# Mutating a nanobody against an integrase catalytic domain

The target was an integrase catalytic domain-containing protein from Lactobacillales, and the sequence used may represent only one domain of it. The site comprised helices and adjoining loops, with exposed aromatic side chains flanked by basic ones. The binder was a 118-residue nanobody (VHH). All structures were modeled, and the binding outcomes drawn from them are predictions, not measurements.

Target sequence: MDTVILTKQKNQCLLTLTDRRSRHQIIRLIPDKTAQLVNQAVTAVMETDTIKSITADNGTEFNRLAEVFPQDNIYYAHPYSSWERETNENHNRLIRRWLPKGVKKTTHKLVAFIENWINNYPKKVLNYKSPQIFLLTG

Starting nanobody: QVQLQESGGGLVQAGGSLRLSCAASAATVKFDYAGWYRQAPGKERAAAAAAASEGGIDAADSVKGRFTISRDNAKNTVYLQMNSLKPEDTAVYYCAAIDLDSDDDIYWGQGTQVTVSS

Predicted starting complex, target first:
């Protein structure tokens, strides 16, 4: 993955990592909105995936990323593009659709189900390739 | 060792219909979330349709309005009704499911072949 956008879902204990190029999404269930737990999740993702850079908002849960990721490749402000707005609307709609009852009923396998659905869904902006195929073919 | 078993695949003419079924090998398995994926020859697996027992439904744009996911709780079975079939719908169809009361991971079926002739 090249540039990854870190997003915390409102009213959920989910961390999302979205590759800007492929729209490939990694979703992790974190029990609390702390910088320590965000860093643990990012570290675990880096064991299986290459991340070249991270973009995050100025949330306090993201203020210690430099402890686990090179600071020169962390960006705390990014312009919102039309693809980011469209992707955010689609992901928020899917999360509300699949997780209407909140965090305490969310499990790792349910998060994996949502992740599989998103990453195998053919997207118009990817010429109807899925994020997983686009990530692999690049 | 719970397994999902798909059935109802086969050969059908374009414009025709098929209904796929997905049943668990154990009657105690619940389908809290269920999804259908398909893999055409030489292509990667792609999402087709999915539903949650508590109301969420989604489908790929290419099948919206033609494919409908449903369930029969009395038979513990999930269905994919496929109408107005096209040759590009030819694929192996897989079901996946989650039982929220189980410690088991996502269940996957072995797949059923659907072939749509022109």
């Amino acid at each position: 993955m090249d540039t990854v956008i870190l997003t915390k879902q409102k009213n959920q204990c989910l961390l999302t990592l979205t590759d800007r190029r492929s729209r490939h999404q990694i979703i992790r269930l974190i029990p609390d909105k702390t910088a320590q737990l965000v860093n643990q999740a990012v570290t675990a993702v880096m064991e299986t995936d290459t991340i070249k850079s991270i973009t995050a908002d100025n949330g306090t849960e993201f203020n210690r990323l430099a402890e686990v990721f090179p600071q020169d490749n962390i960006y705390y402000a990014h312009p919102y593009s039309s693809w980011e707005r469209e992707t955010n609307e689609n992901h928020n709609r899917l999360i509300r659709r699949w997780l209407p009852k909140g965090v305490k009923k969310t499990t790792h396998k349910l998060v994996a189900f949502i992740e599989n659905w998103i990453n195998n869904y053919p997207k118009k902006v990817l010429n109807y390739k899925s994020p997983q195929i686009f990530l692999l073919t690049g | 060792q719970v397994q999902l078993q798909e059935s109802g695949g086969g050969l059908v003419q374009a414009g025709g219909s098929l209904r796929l079924s997905c049943a668990a090998s154990a009657a105690t398995v619940k389908f809290d979330y269920a999804g259908w994926y398909r893999q055409a020859p030489g292509k990667e697996r792609a999402a087709a349709a999915a539903a949650a027992s508590e109301g969420g439904i989604d489908a790929a744009d290419s099948v919206k309005g033609r494919f409908t996911i449903s369930r029969d709780n009395a038979k513990n079975t999930v269905y994919l009704q496929m109408n107005s079939l096209k040759p590009e719908d030819t694929a192996v169809y897989y079901c996946a499911a989650i039982d929220l009361d189980s410690d088991d991971d996502i269940y996957w079926g072995q797949g059923t072949q659907v072939t749509v002739s022109s």

Residues are numbered sequentially along each chain, not by an antibody scheme. In the starting model, the binder's CDR1 and CDR2 loops met the target's Trp98, its CDR3 lay along the target's Lys109 and Phe113, and its framework covered the target's Trp117 to Pro122. Each round mutated the best binder so far, called the reference, and was compared with it.

## CDR contacts from the target's Arg97 to Tyr121

Round 1 combined A51V and I98W and was classified as strongly affinity-reducing in the prediction. The binder's Ala51 in CDR2 had only grazed the target's Trp98, whereas its Ile98 in CDR3 had packed against the target's Lys109, Leu110 and Phe113. The mutant could not be placed reliably. A tryptophan may have been too bulky for the space isoleucine filled, although A51V could also have contributed.

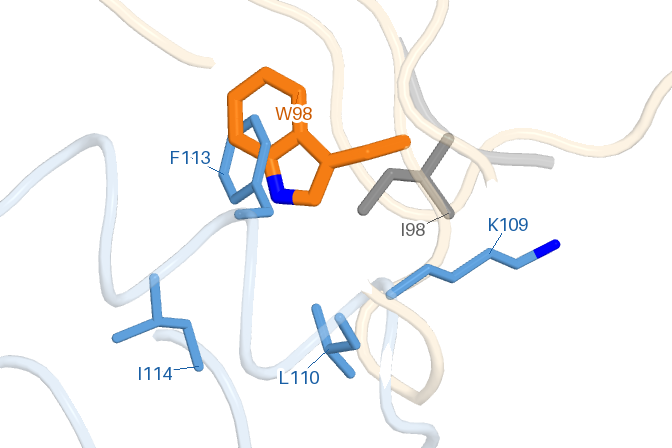
I98W overlaid on the earlier pose, with the old side chain gray, the new one orange and the target's Lys109, Leu110, Phe113 and Ile114 blue. The close-ups each come from a single predicted structure, whose polar contacts are dashed; a bond that most other predictions lack is treated as absent in the text.

Carrying E54P and D104V in round 2, the binder formed a far weaker predicted interaction than the reference. Its Glu54 in CDR2 had made no consistent contact, while the backbone of its Asp104 in CDR3 had hydrogen-bonded to the target's Lys109. No dependable pose emerged. Both mutations removed negative charge that may have suited this lysine- and arginine-bearing site.

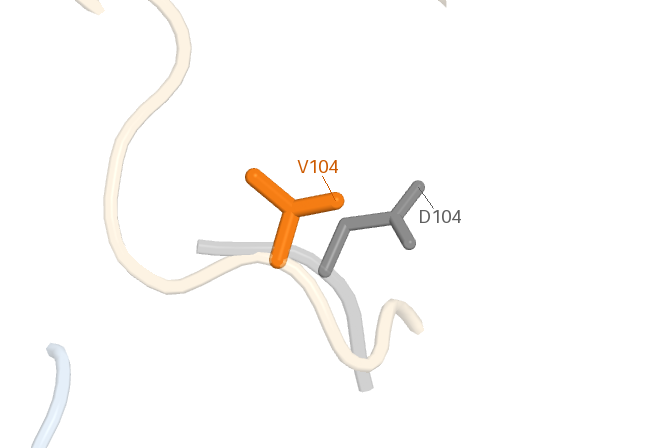
D104V, with no target residue near enough to be drawn.

When the binder took on Y33N and L100F in round 3, its expected engagement was severely impaired. Its Tyr33 in CDR1 had hydrogen-bonded to the backbone of the target's Trp98 and packed against that residue, Leu110 and Phe113. The binder's Leu100 in CDR3 had been peripheral. The mutant's position was uncertain, but asparagine would be unlikely to replace the ring's broad packing surface.

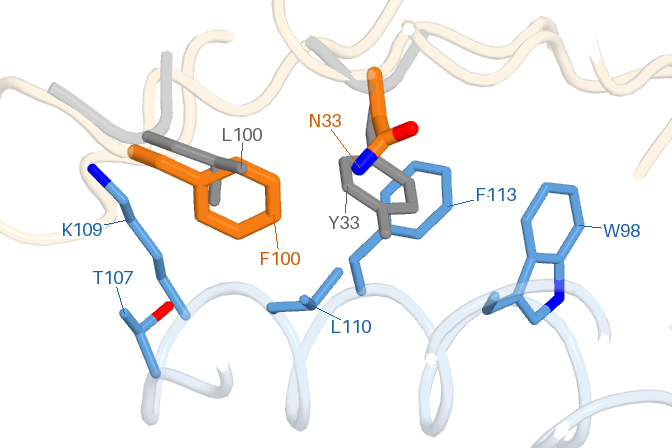
Y33N and L100F overlaid on the earlier pose, with the target's Trp98, Thr107, Lys109, Leu110 and Phe113.

In round 4, D58T with I106V fell into the strongly affinity-reducing class by prediction. The binder's Asp58 in CDR2 had formed a salt bridge with the target's Arg97, packed against its Trp98 and Trp117, and hydrogen-bonded to the latter. The binder's Ile106 in CDR3 had rested on the target's Ala112 and Phe113. No trustworthy complex was obtained, perhaps because the pair gave up both a charge and some nonpolar surface.

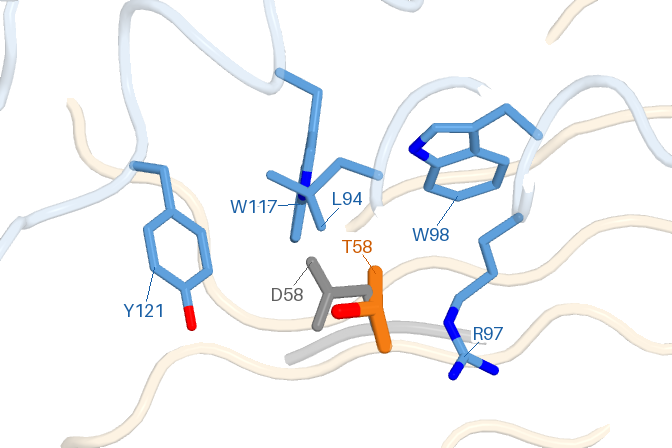
D58T beside the target's Leu94, Arg97, Trp98, Trp117 and Tyr121.

With L100F and D104N in round 5, the modeled interaction was much weaker than that of the reference. The binder's Leu100 had brushed the target's Thr107 and Lys109, and its Asp104 had bonded to that lysine through the backbone. Asparagine could in principle keep such a bond, but the pose was unresolved. Either the lost charge or the added ring may have disturbed CDR3.

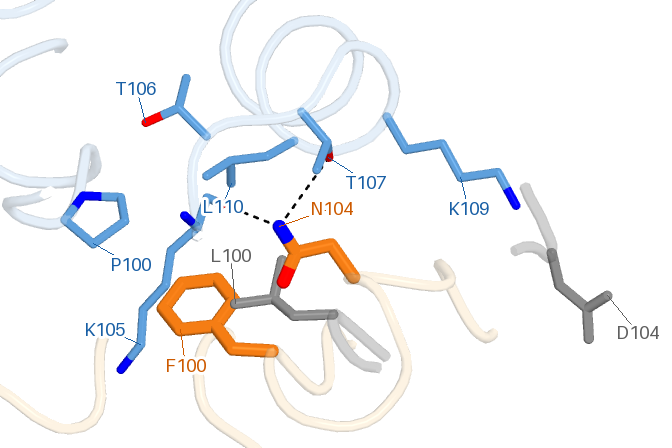
L100F and D104N with the target's Pro100, Lys105, Thr107, Lys109 and Leu110.

Introducing D58N and A59L in round 6 was predicted to impair engagement sharply. Asparagine kept roughly the shape of the binder's Asp58 but lacked the charge that had paired with the target's Arg97. Leucine added bulk at the binder's Ala59, whose backbone had hydrogen-bonded to the target's Tyr121. With no credible pose, neither effect could be examined.

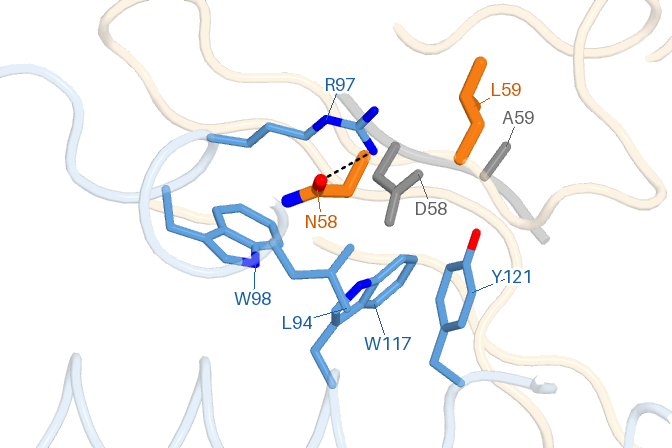
D58N and A59L near the target's Leu94, Arg97, Trp98, Trp117 and Tyr121.

The round 7 mutant, G35N with D104N, was computed to be strongly affinity-reducing. The binder's Gly35 in CDR1 had lain at the edge of the target's Phe113, where a side chain might not fit. The model again failed to settle on a pose. Every replacement of the binder's Asp104 had now fared badly, suggesting a role for its charge near the target's Lys109, though none was tested alone.

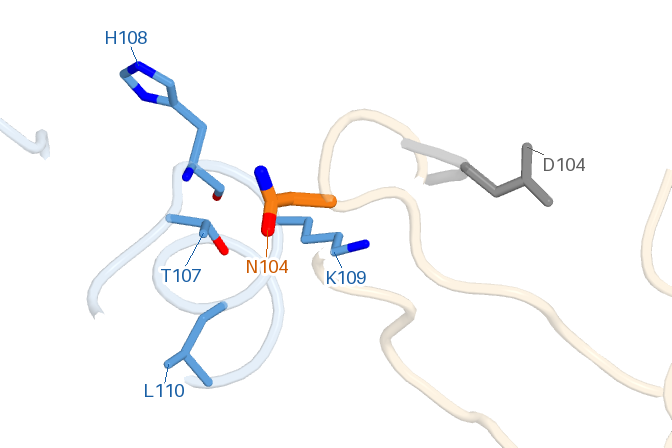
D104N overlaid on the earlier pose, with the target's Thr107, His108, Lys109 and Leu110.

Bearing I98Q and D103Y in round 8, the binder had a far weaker predicted interaction, and the starting design remained the reference. Glutamine put a polar amide where the binder's Ile98 had packed on the target's Lys109, Leu110 and Phe113. Tyrosine replaced an acidic CDR3 residue that had just reached the same lysine. No reliable placement was found, plausibly because an amide suited the nonpolar patch poorly.

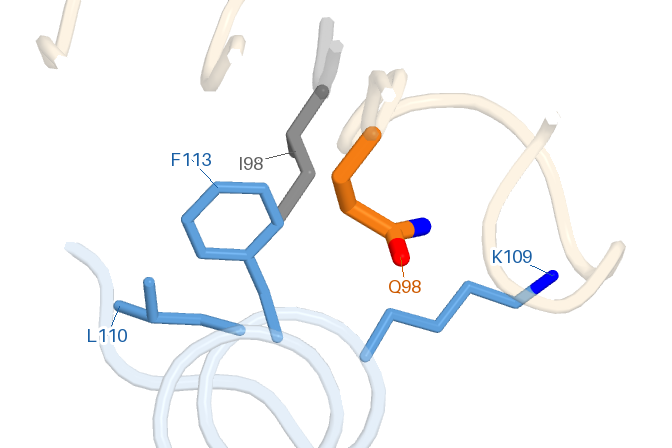
I98Q beside the target's Lys109, Leu110 and Phe113.

## The basic flanks of the site

With I57N and D58R added in round 9, engagement was expected to be impaired. The binder's Ile57 had bonded through its backbone to the target's Arg97, whereas Asn57 made no steady contact. The binder's new Arg58 hydrogen-bonded to the backbone of the target's Arg97 and packed on Arg97 and Trp98, but offered no salt bridge and no longer engaged Trp117. The binder's Ala52 and Ala59 also lost their contacts, suggesting that CDR2 had shifted.

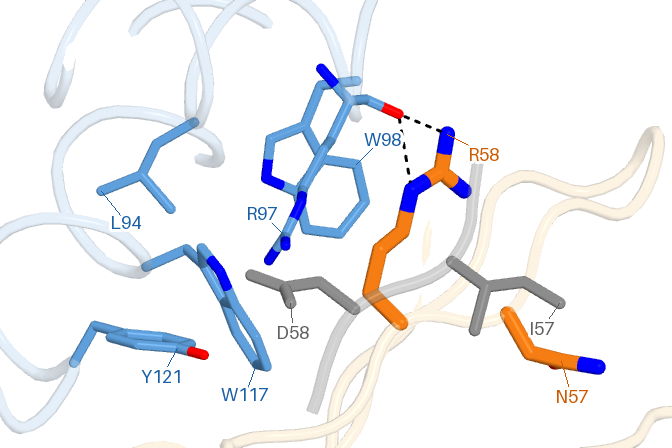
D58R and I57N with the target's Leu94, Arg97, Trp98, Trp117 and Tyr121.

Round 10 paired S53P with I57V, and the predicted classification was affinity-enhancing. This mutant became the reference. The contacts did not explain the gain. Neither serine nor proline at binder position 53 touched the target consistently, and the binder's Val57 only skimmed the target's Arg97 and Trp98, without the earlier backbone bond. Even the salt bridge from the binder's Asp58 disappeared. Proline restricts backbone motion and may have steadied CDR2, but its effect was not isolated.

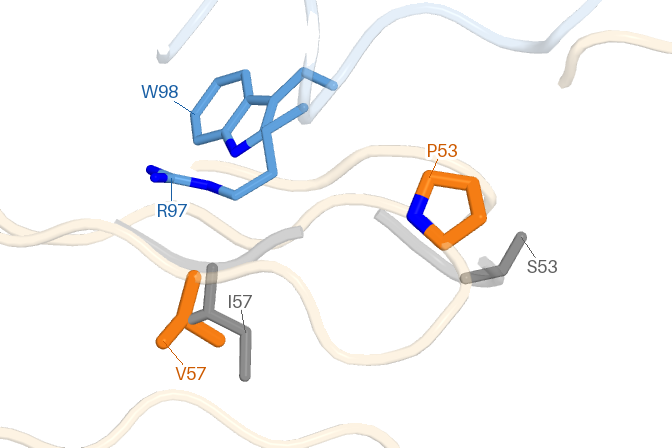
I57V and S53P with the target's Arg97 and Trp98.

Carrying D99T and L100M in round 11, the binder interacted more weakly in the model than the new reference. Its Thr99 kept the backbone hydrogen bond that Asp99 had made to the target's Lys109, and its Met100 added one where leucine had made only glancing contact. The binder's Asp58 regained its salt bridge, but its Asp104 lost the bond to Lys109. Reduced negative charge on CDR3 may have outweighed the gains.

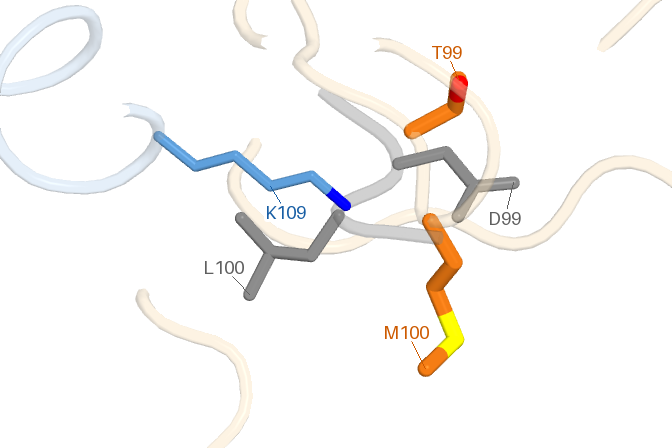
L100M and D99T beside the target's Lys109, with the earlier binder overlaid on the new pose.

## The aromatic patch around the target's Trp98 and Phe113

When the binder acquired A34V and A52V in round 12, its predicted engagement was enhanced, and both mutations were carried into the reference. The binder's Val34 in CDR1, like the alanine before it, hardly touched the target's Phe113. Its Val52 in CDR2 packed on the target's Arg97 as well as Trp98, which alanine had already reached.

The binder's Pro53 now lay against the target's Trp98 and Pro100, and its Asp58 against Arg97. Packing of that aspartate on the target's Trp117 was lost, as was a hydrogen bond from the binder's Asp61 to the target's Tyr121. A modest increase in nonpolar bulk may have seated CDR2 more closely, although the two valines were not tested separately.

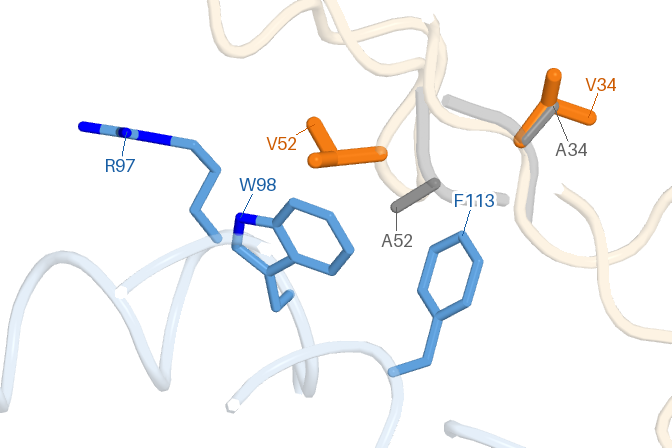
A52V and A34V with the target's Arg97, Trp98 and Phe113.

In round 13, Y33H with A97V was classified by the modeling as affinity-reducing. The binder's His33 retained packing on the target's Leu110 and Phe113, but lost both the packing and the hydrogen bond that tyrosine had made with Trp98. The binder's Val97 in CDR3 stayed as marginal as alanine, while its Asp58 lost a hydrogen bond to the target's Trp98 and its Leu100 left the target's Leu110. Histidine, like asparagine, was probably too short to span the patch.

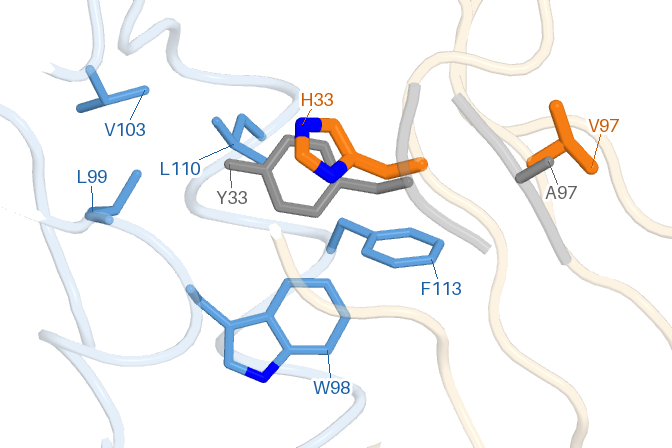
Y33H and A97V with the target's Trp98, Leu99, Val103, Leu110 and Phe113.

With A50F and I98V in round 14, the computed interaction was far weaker than that of the reference. The binder's Ala50 in CDR2 had packed on the target's Trp98 and Trp117, and phenylalanine additionally reached Phe113. However, the binder's Pro53 lost its packing and its Asp58 lost the bond to the target's Trp98, as though the ring had wedged the loop away. The shorter Val98 of the binder kept only the target's Phe113, giving up Lys109 and Leu110.

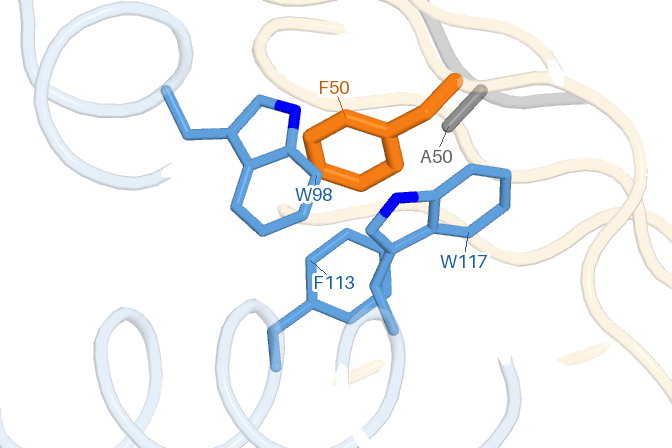
A50F against the target's Trp98, Phe113 and Trp117.

Taking on P53D and A59F in round 15 was expected to impair engagement greatly. The binder's Asp53 made no lasting contact where proline had packed on the target's Trp98 and Pro100. Its Phe59 preserved the backbone bond to the target's Tyr121. The binder's Asp58 traded its Arg97 packing and Trp98 bond for packing on the target's Trp117, and its framework Ala46 left the target's Pro122. A charged side chain appeared to be a poor substitute for ring-to-ring packing.

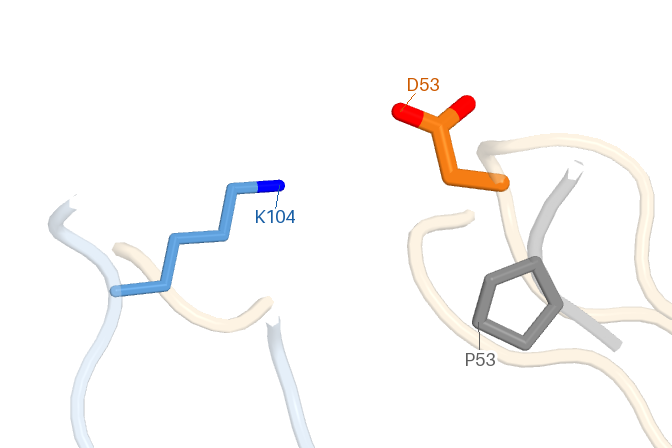
P53D with the target's Lys104, the earlier binder being overlaid on the new pose.

The predicted class for V52Y with I106T, in round 16, was affinity-reducing. The binder's Tyr52 still packed on the target's Arg97 and Trp98, and its Thr106 still met the target's Phe113. Yet the binder's Pro53 lost its contacts, and its Asp58 shifted its packing from the target's Arg97 to Trp117. Tyrosine may have crowded its neighbors, while threonine offered less nonpolar surface than isoleucine.

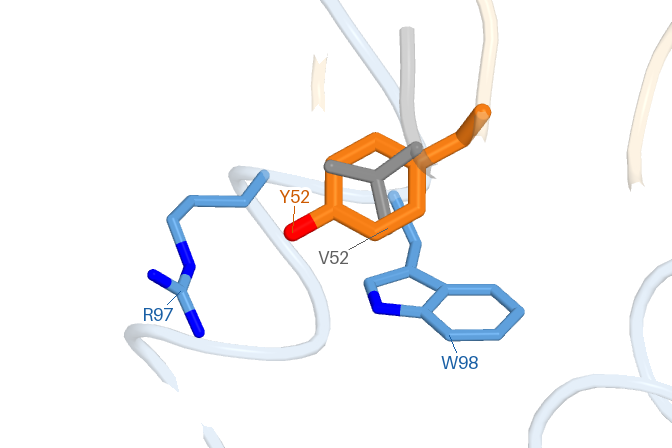
V52Y beside the target's Arg97 and Trp98.

Carrying P53A and D103N in round 17, the binder formed a much weaker modeled interaction. Its Ala53 did not reproduce the proline's packing, and its Asn103 remained at the fringe of the target's Lys109. The binder's Asp58 gained contact with the target's Leu94 but lost the bond to Trp98, and its Ala46 again left the target's Pro122. The resemblance to round 15 suggested a need for proline's shape or rigidity, though lost CDR3 charge may also have mattered.

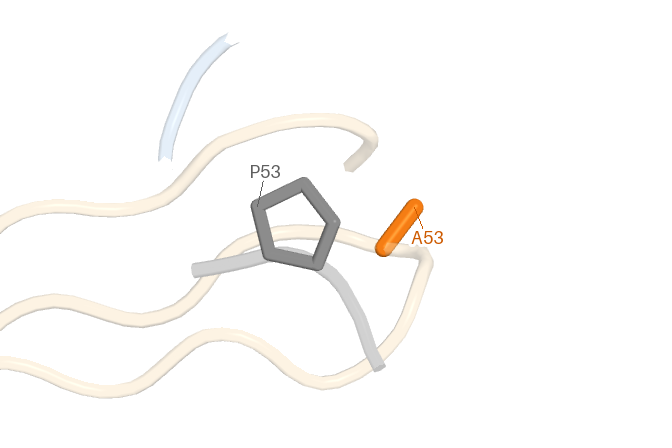
P53A with the earlier binder overlaid on the new pose and no target residue within drawing distance.

With A50I and D99E in round 18, predicted engagement was heavily impaired. The binder's Glu99 retained both the charge and the backbone bond to the target's Lys109. Its Ile50 added the target's Phe113 to the two tryptophans that alanine had touched. As with A50F, the binder's Pro53 packing and its Asp58 bond to the target's Trp98 vanished, pointing to limited room at position 50.

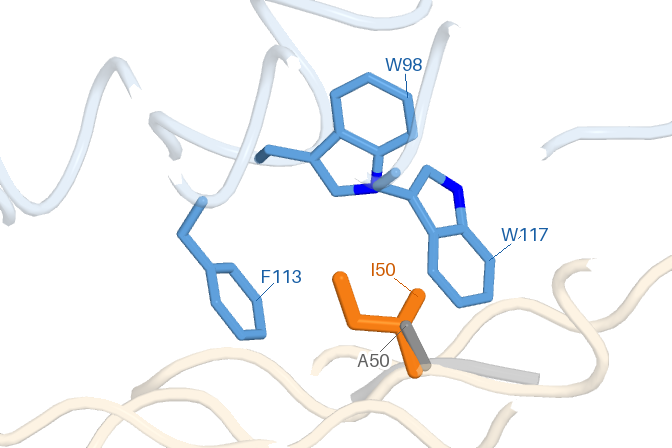
A50I against the target's Trp98, Phe113 and Trp117.

## The interface as a whole

The best design was the round 12 reference, carrying A34V, A52V, S53P and I57V. It was predicted to bind far better than the starting nanobody, although confidence in its interface was only moderate.

Final nanobody: QVQLQESGGGLVQAGGSLRLSCAASAATVKFDYVGWYRQAPGKERAAAAAAVPEGGVDAADSVKGRFTISRDNAKNTVYLQMNSLKPEDTAVYYCAAIDLDSDDDIYWGQGTQVTVSS

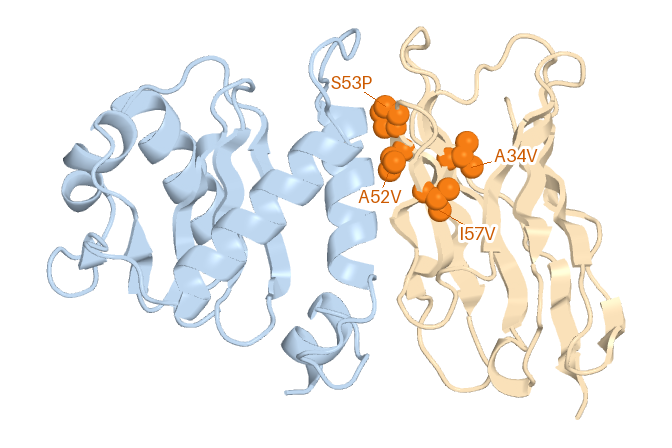
The final complex, with the target pale blue, the binder pale orange and side chains that differ from the start as orange spheres.

Because mutations came in pairs, preferences at single positions remain inferences. The predictions favored close, moderately sized packing on the target's Trp98, Phe113 and Trp117. On the binder, this meant a long hydrogen-bonding aromatic at position 33 (tyrosine), isoleucines at 98 and 106, a small alanine at 50, and valine followed by proline at 52 and 53. Binder framework residues Tyr37, Ala46 and Ala47, none of them varied, extended the interface across the target's Asn116 to Pro122.

The models also favored acidic residues near the basic flanks. In the final complex, the binder's Asp58 formed a salt bridge with the target's Arg97 and hydrogen-bonded to both tryptophans, while the binder's Asp101 paired with the target's Lys104. The backbones of the binder's Asp99, Ser102 and Asp104 held the target's Lys109.

The predictions argued against enlarging binder positions 50 and 59, placing an aromatic at 52, shortening Tyr33, replacing Pro53 or Ile98, and removing negative charge from position 58 or CDR3. They favored keeping CDR2 seated on the target's Trp98 over gaining an extra contact with a larger side chain.